Notebook: a 64-residue minibinder on a C2H2-type domain-containing protein

The surface covered by the binder is an uneven face of strands and loops, with a helix at one edge. Greasy patches of leucine, isoleucine, valine, proline and phenylalanine lie among charged arginines and acids. The target is a C2H2-type domain-containing protein from Actinomycetes. Every structure and every binding change here is computed by a prediction model; nothing has been measured in the lab.

Target sequence: MAHTDSLGRVIDEATQWRRFAALLPPADAAGIVDCWDIGEQEAGLDRLVAGLLEHQVPISDTVRAEIAVAAEVWGIRTALAPGLGRCLGDHREDTGLRLIEHADTVPLPGSSVGTDTALADLLVVPWIACTRCGRVLARAHNREPWGDLSYHARHYVLFVPGRSTSTALFATDSAWGALTELRMSCVQA
Starting binder, the first parent sequence: MRVVQTFDGRFVFVYDDDGYLLRVTEVPKHRDSARVELDDGTVVDLEFRDGRLVSVEAIPADEQ

In the starting model, binder strand 2 lays Phe11, Phe13 and Tyr15 across target residues Arg98 to Ile100, Ala103, Pro126 and Val106. Beside it, binder Tyr20 meets Pro107, and Leu21 meets Phe159 and Pro161. Binder Glu26 pairs with target Arg98, and binder Asp39 with target Arg163. The side chain of binder Arg10 hydrogen-bonds to the backbone of target Leu99.

1. Mutant 1 carries the mutation Asp8Asn. In the parent sequence, this binder loop residue sits near target Glu101, a like charge. The mutation is predicted to be harmful, and the parent sequence stays. The model gives no reliable placement for Asn8. Removing a like charge might be expected to help, so the contacts do not explain this result.

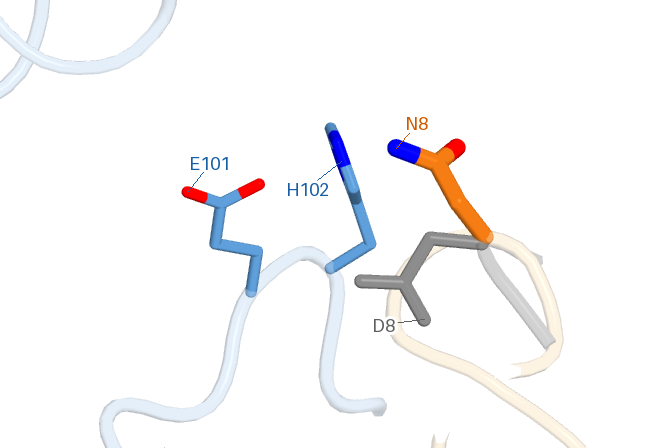
Close-up of Asp8Asn, laid onto the earlier design's pose, with the old side chain gray, the new one orange and target Glu101 and His102 blue. In every panel, a dashed line is a polar contact in that particular model; the discussion ignores those that don't recur across predictions.

2. Mutant 2 combines Phe13Leu and Tyr20Glu. Phe13, on binder strand 2, rests against target Ile100, Ala103 and Pro126; Tyr20, in a binder loop, covers target Pro107. The pair underperforms in silico, and the parent sequence is kept. Neither new residue is placed with confidence. A likely reason is lost greasy surface, since leucine is smaller than phenylalanine and glutamate is charged, but the two effects cannot be separated.

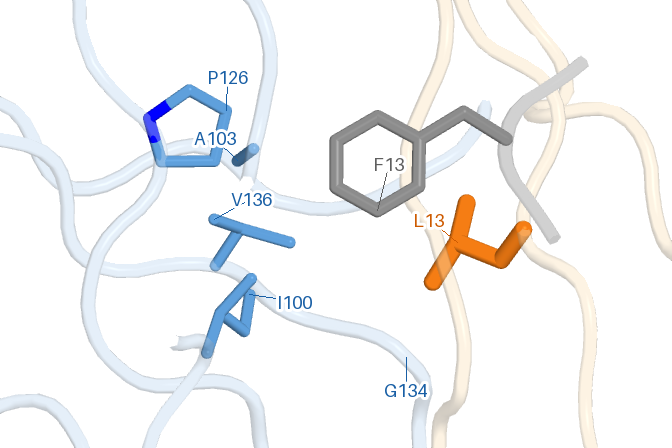
Close-up of Phe13Leu near target Ile100, Ala103, Pro126, Gly134 and Val136.

3. Mutant 3 carries Glu26Lys alone. Glu26, on binder strand 3, forms a salt bridge with target Arg98 and lies against its side chain. Predicted binding is reduced, so the parent sequence remains in use. Lys26 has no dependable modelled position. The probable cause is charge: lysine would set a positive group against the positive Arg98.

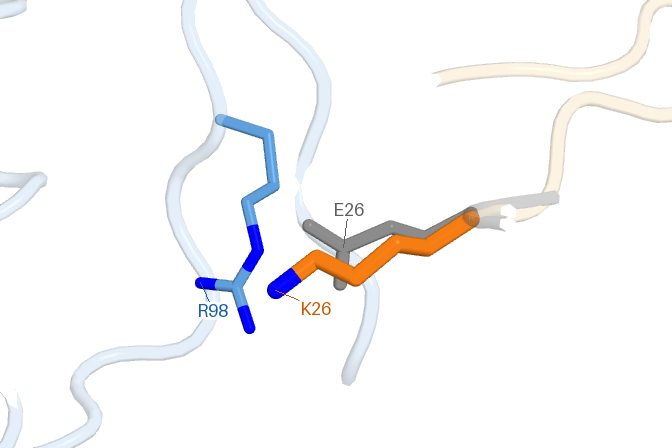
Close-up of Glu26Lys, laid onto the earlier design's pose, with target Arg98.

4. Mutant 4 joins Phe13Tyr to Lys29Pro. Phe13 has the contacts described for mutant 2, while Lys29, in a binder loop, only grazes target His91. The result is a predicted loss, and the parent sequence does not change. The new contacts cannot be read with confidence. Tyrosine adds a polar hydroxyl to a greasy contact and proline removes a positive charge; either could contribute.

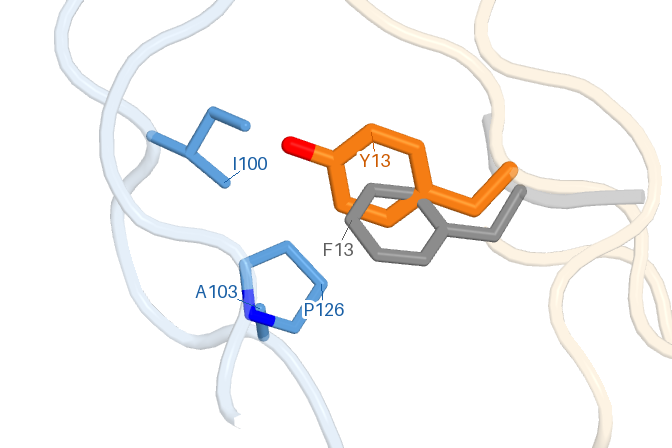
Close-up of Phe13Tyr near target Ile100, Ala103 and Pro126.

5. Mutant 5 changes two neighbors in a binder loop, Asp18Phe and Gly19Asp. Asp18 makes slight contact with target Pro107, and Gly19 with target Val106 and Pro107. The double mutation is predicted to be deleterious and is not carried forward. Neither side chain settles in a trustworthy position. Since the old contacts are so slight, they offer no clear explanation.

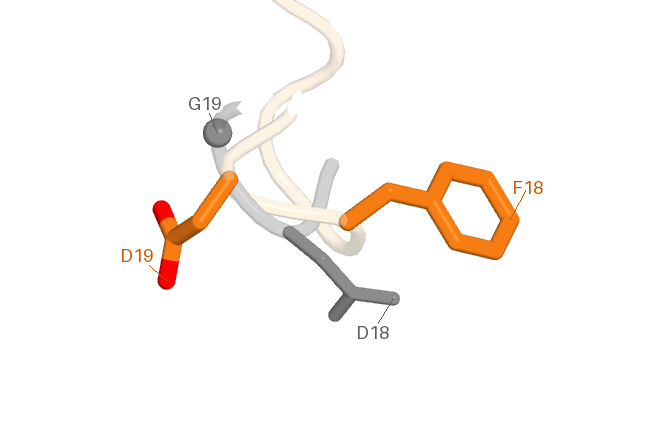
Close-up of Gly19Asp and Asp18Phe, laid onto the earlier design's pose, with no target residue close enough to be drawn.

6. Mutant 6 pairs Leu21Asp with Arg23Lys. Leu21 nestles against target Phe159 and Pro161, and its backbone hydrogen-bonds with the backbone of target Gly162. Arg23, on binder strand 3, lightly touches target Pro161. In silico the mutant underperforms the parent sequence, which stays. The new pose is uncertain. Placing a charged aspartate in a greasy contact is the likelier problem, though the pair was not split.

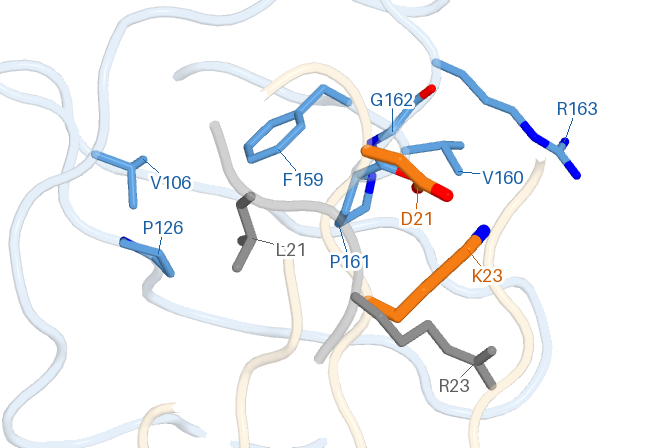
Close-up of Leu21Asp and Arg23Lys, laid onto the earlier design's pose, with target Val106, Pro126, Phe159, Val160, Pro161, Gly162 and Arg163.

7. Mutant 7 carries the single mutation Phe7Lys. Phe7, in a binder loop, has only a marginal contact with target His102. The mutation is predicted to be strongly beneficial, and mutant 7 becomes the parent sequence. Lys7 now lies firmly against His102. Its positive charge may also suit this stretch of the target, where acidic Glu101 is the next residue along.

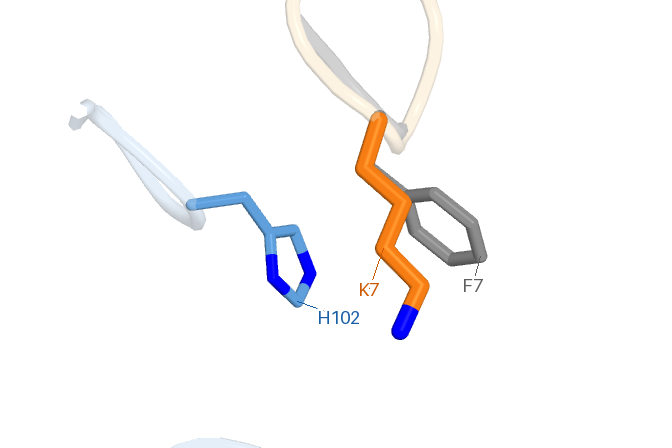
Close-up of Phe7Lys beside target His102.

8. Mutant 8 combines Lys29Arg and Asp39Glu, both of which preserve charge. Lys29 skims target His91; Asp39, in a binder loop, forms a salt bridge with target Arg163. The mutant outperforms its parent in silico and becomes the new parent sequence. Arg29 hydrogen-bonds to His91 and rests on it, while Glu39 keeps the salt bridge and also reaches target Gly162. Binder Phe11 regains contact with target Leu99. Larger side chains of the same charge may simply touch more, but each mutation's share is unknown.

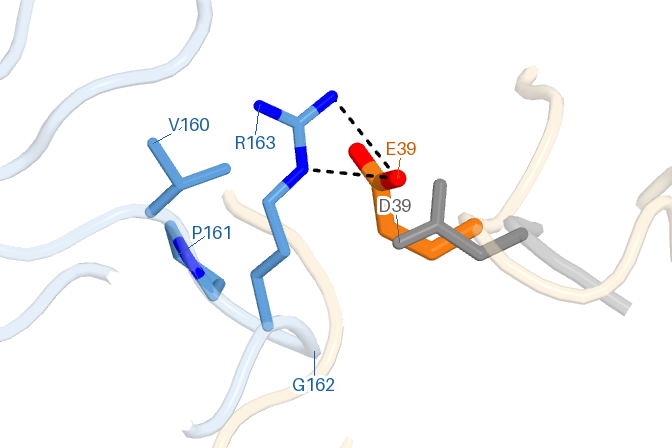
Close-up of Asp39Glu near target Val160, Pro161, Gly162 and Arg163.

9. Mutant 9 carries Thr6Ile, Val24Leu and Val36Leu. Thr6, in a binder loop, brushes target Glu101 and His102; Val24, on strand 3, brushes target Ile100 and Val136; Val36, on strand 4, has no steady target contact. Together they bring a predicted gain, and this mutant becomes the parent sequence. Ile6 now covers His102, Ala103 and Asp104, and Leu24 settles on Ile100, while Leu36 still touches nothing steadily. Asp8 no longer sits close to Glu101, and Phe11 gives up Leu99. Added greasy surface at positions 6 and 24 is a reasonable explanation, though neither is tested alone.

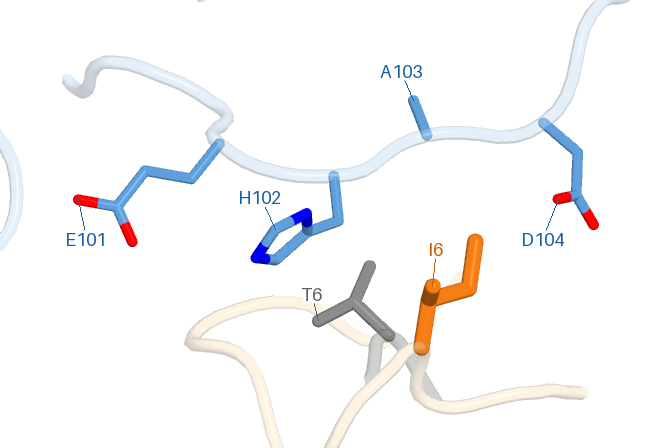
Close-up of Thr6Ile near target Glu101, His102, Ala103 and Asp104.

10. Mutant 10 combines Leu21Ile, Leu22Ile and Glu26Asp. Leu21 still contacts Phe159, Pro161 and Gly162; Leu22, on strand 3, lightly meets target Pro161 and Gly162; Glu26 holds Arg98. The mutant is predicted to be severely harmful, and the parent sequence is retained. Strikingly, Ile21 keeps its old contacts and adds Val106, Ile22 gains Gly162, and Asp26 keeps the salt bridge. Ile6, however, loses all three of its target contacts. That loss may matter, but the local contacts do not explain so large a drop.

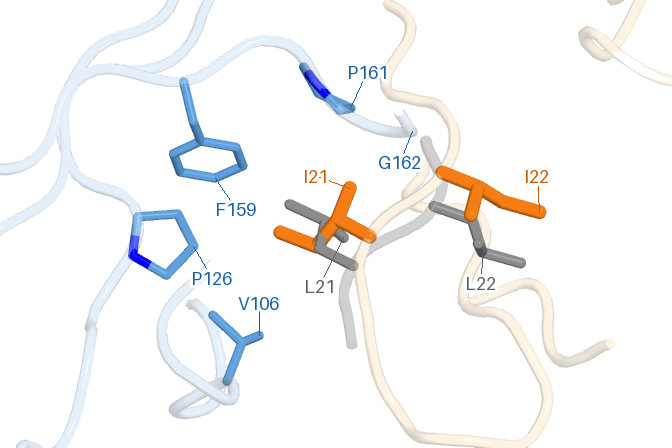
Close-up of Leu21Ile and Leu22Ile near target Val106, Pro126, Phe159, Pro161 and Gly162.

11. Mutant 11 joins Ile6Arg to Gly19Tyr. Ile6 covers target His102, Ala103 and Asp104, and Gly19 sits lightly by Val106 and Pro107. Predicted binding is greatly reduced, leaving the parent sequence in place. No firm pose emerges for either residue. Replacing greasy isoleucine with charged arginine may cost contact with Ala103, but Tyr19 could share the blame.

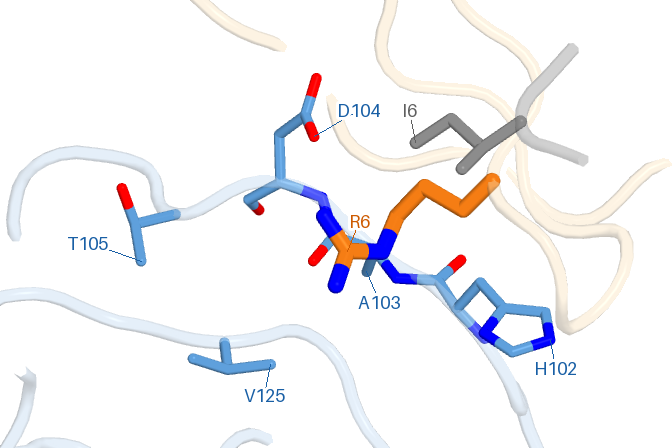
Close-up of Ile6Arg, laid onto the earlier design's pose, with target His102, Ala103, Asp104, Thr105 and Val125.

12. Mutant 12 carries Phe11Leu, Tyr15Trp and Asp18Asn. Phe11 spans target Arg98 and Ile100, Tyr15 leans on Val106, and Asp18 lies at the fringe of Pro107. The triple mutation is predicted to be highly deleterious and is dropped. The modelled interface is too uncertain to show new contacts. Leucine's smaller, non-aromatic side chain may cover Arg98 less well, but no single mutation can be held responsible.

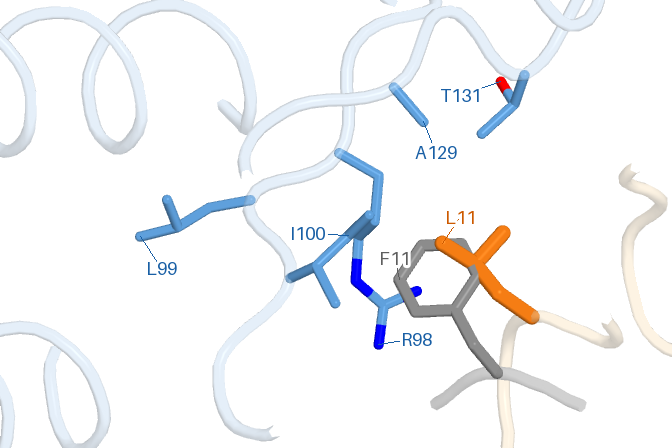
Close-up of Phe11Leu near target Arg98, Leu99, Ile100, Ala129 and Thr131.

13. Mutant 13 carries only Arg29Lys. Arg29 hydrogen-bonds to target His91. The mutation is predicted to be neutral, and the parent sequence stays as it is. Lys29 loses the hydrogen bond and makes only glancing contact with His91. The shared positive charge may be what counts here, more than that one bond.

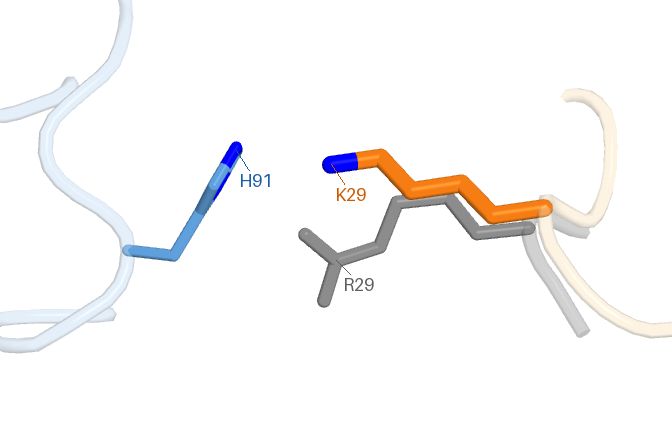
Close-up of Arg29Lys beside target His91.

14. Mutant 14 carries only Glu39Asp. Glu39 forms a salt bridge with target Arg163 and lies along it. Predicted binding is essentially unchanged, and the parent sequence is kept. Asp39 preserves the salt bridge with less surrounding contact, which suggests that the acid matters more than its length.

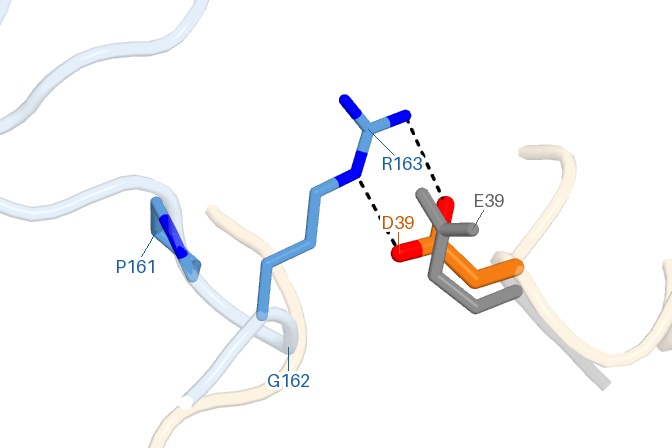
Close-up of Glu39Asp near target Pro161, Gly162 and Arg163.

15. Mutant 15 combines Asp18Glu, Arg29Gln and Glu39His. Asp18 is at the edge of Pro107, Arg29 bonds to His91, and Glu39 pairs with Arg163. The mutant falls far below its parent in silico, so the parent sequence continues. Glu18 remains peripheral and Gln29 has no lasting target contact. The His39 side chain hydrogen-bonds to the backbone of Pro161 and touches Gly162 and Arg163, but the salt bridge is gone. Lost charge at positions 29 and 39 is the plausible cause, with the shares unresolved.

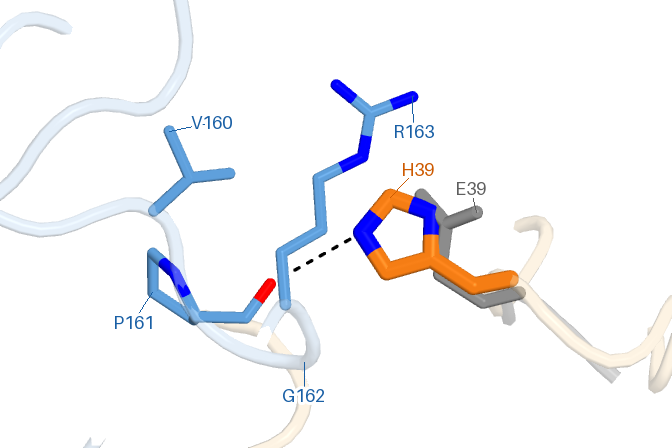
Close-up of Glu39His near target Val160, Pro161, Gly162 and Arg163.

16. Mutant 16 pairs Arg10Pro with Leu21Phe. Arg10, in a binder loop, now forms a salt bridge with target Asp61, despite having Arg64 and Arg98 nearby; Leu21 fits against Phe159 and Pro161. The mutant is predicted to be severely deleterious, and the parent sequence is unchanged. Neither replacement has a credible pose. Proline cannot replace arginine's charge opposite Asp61, and phenylalanine may be too large for leucine's place, but the two remain entangled.

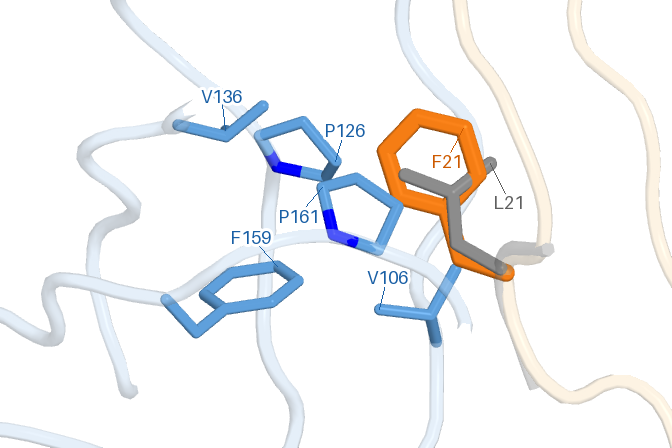
Close-up of Leu21Phe near target Val106, Pro126, Val136, Phe159 and Pro161.

The overall best is therefore mutant 9, predicted to be far better than the starting binder. It carries Thr6Ile, Phe7Lys, Val24Leu, Lys29Arg, Val36Leu and Asp39Glu.

Final binder sequence: MRVVQIKDGRFVFVYDDDGYLLRLTEVPRHRDSARLELEDGTVVDLEFRDGRLVSVEAIPADEQ

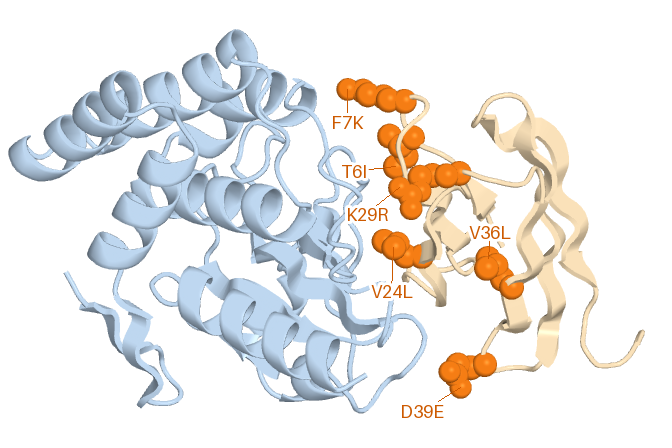
The whole final complex, with the target pale blue, the binder pale orange and the side chains that differ from the start shown as orange spheres.

What this target wants from a binder, as far as the predictions show, is a greasy center with well-matched charges around it. They favor aromatic residues at binder positions 11, 13, 15 and 20, set against target Arg98, Ile100, Ala103, Val106, Pro107 and Pro109. Every replacement tried there lost, though always in company. Leucine is the safest choice at position 21, by Phe159 and Pro161: aspartate, isoleucine and phenylalanine all appeared in losing combinations. Greasy residues at positions 6 and 24 belong to a winning set, but their separate value is unproven.

The clearest single-mutation lessons concern charge. Lysine is strongly favored over phenylalanine at position 7, beside His102. Position 26 should not be lysine, because it faces Arg98; glutamate is the tested choice. Position 39 wants an acid for Arg163, and aspartate and glutamate are predicted to be equivalent. Position 29 accepts arginine or lysine near His91. Asp8 is best left alone, although its contacts do not say why. With less certainty, keep Arg10 for Asp61, and leave Asp18 and Gly19 unchanged, since their mutations appear only in losing mutants. Above all, avoid putting charge into the greasy center or reversing a charge that already has a partner.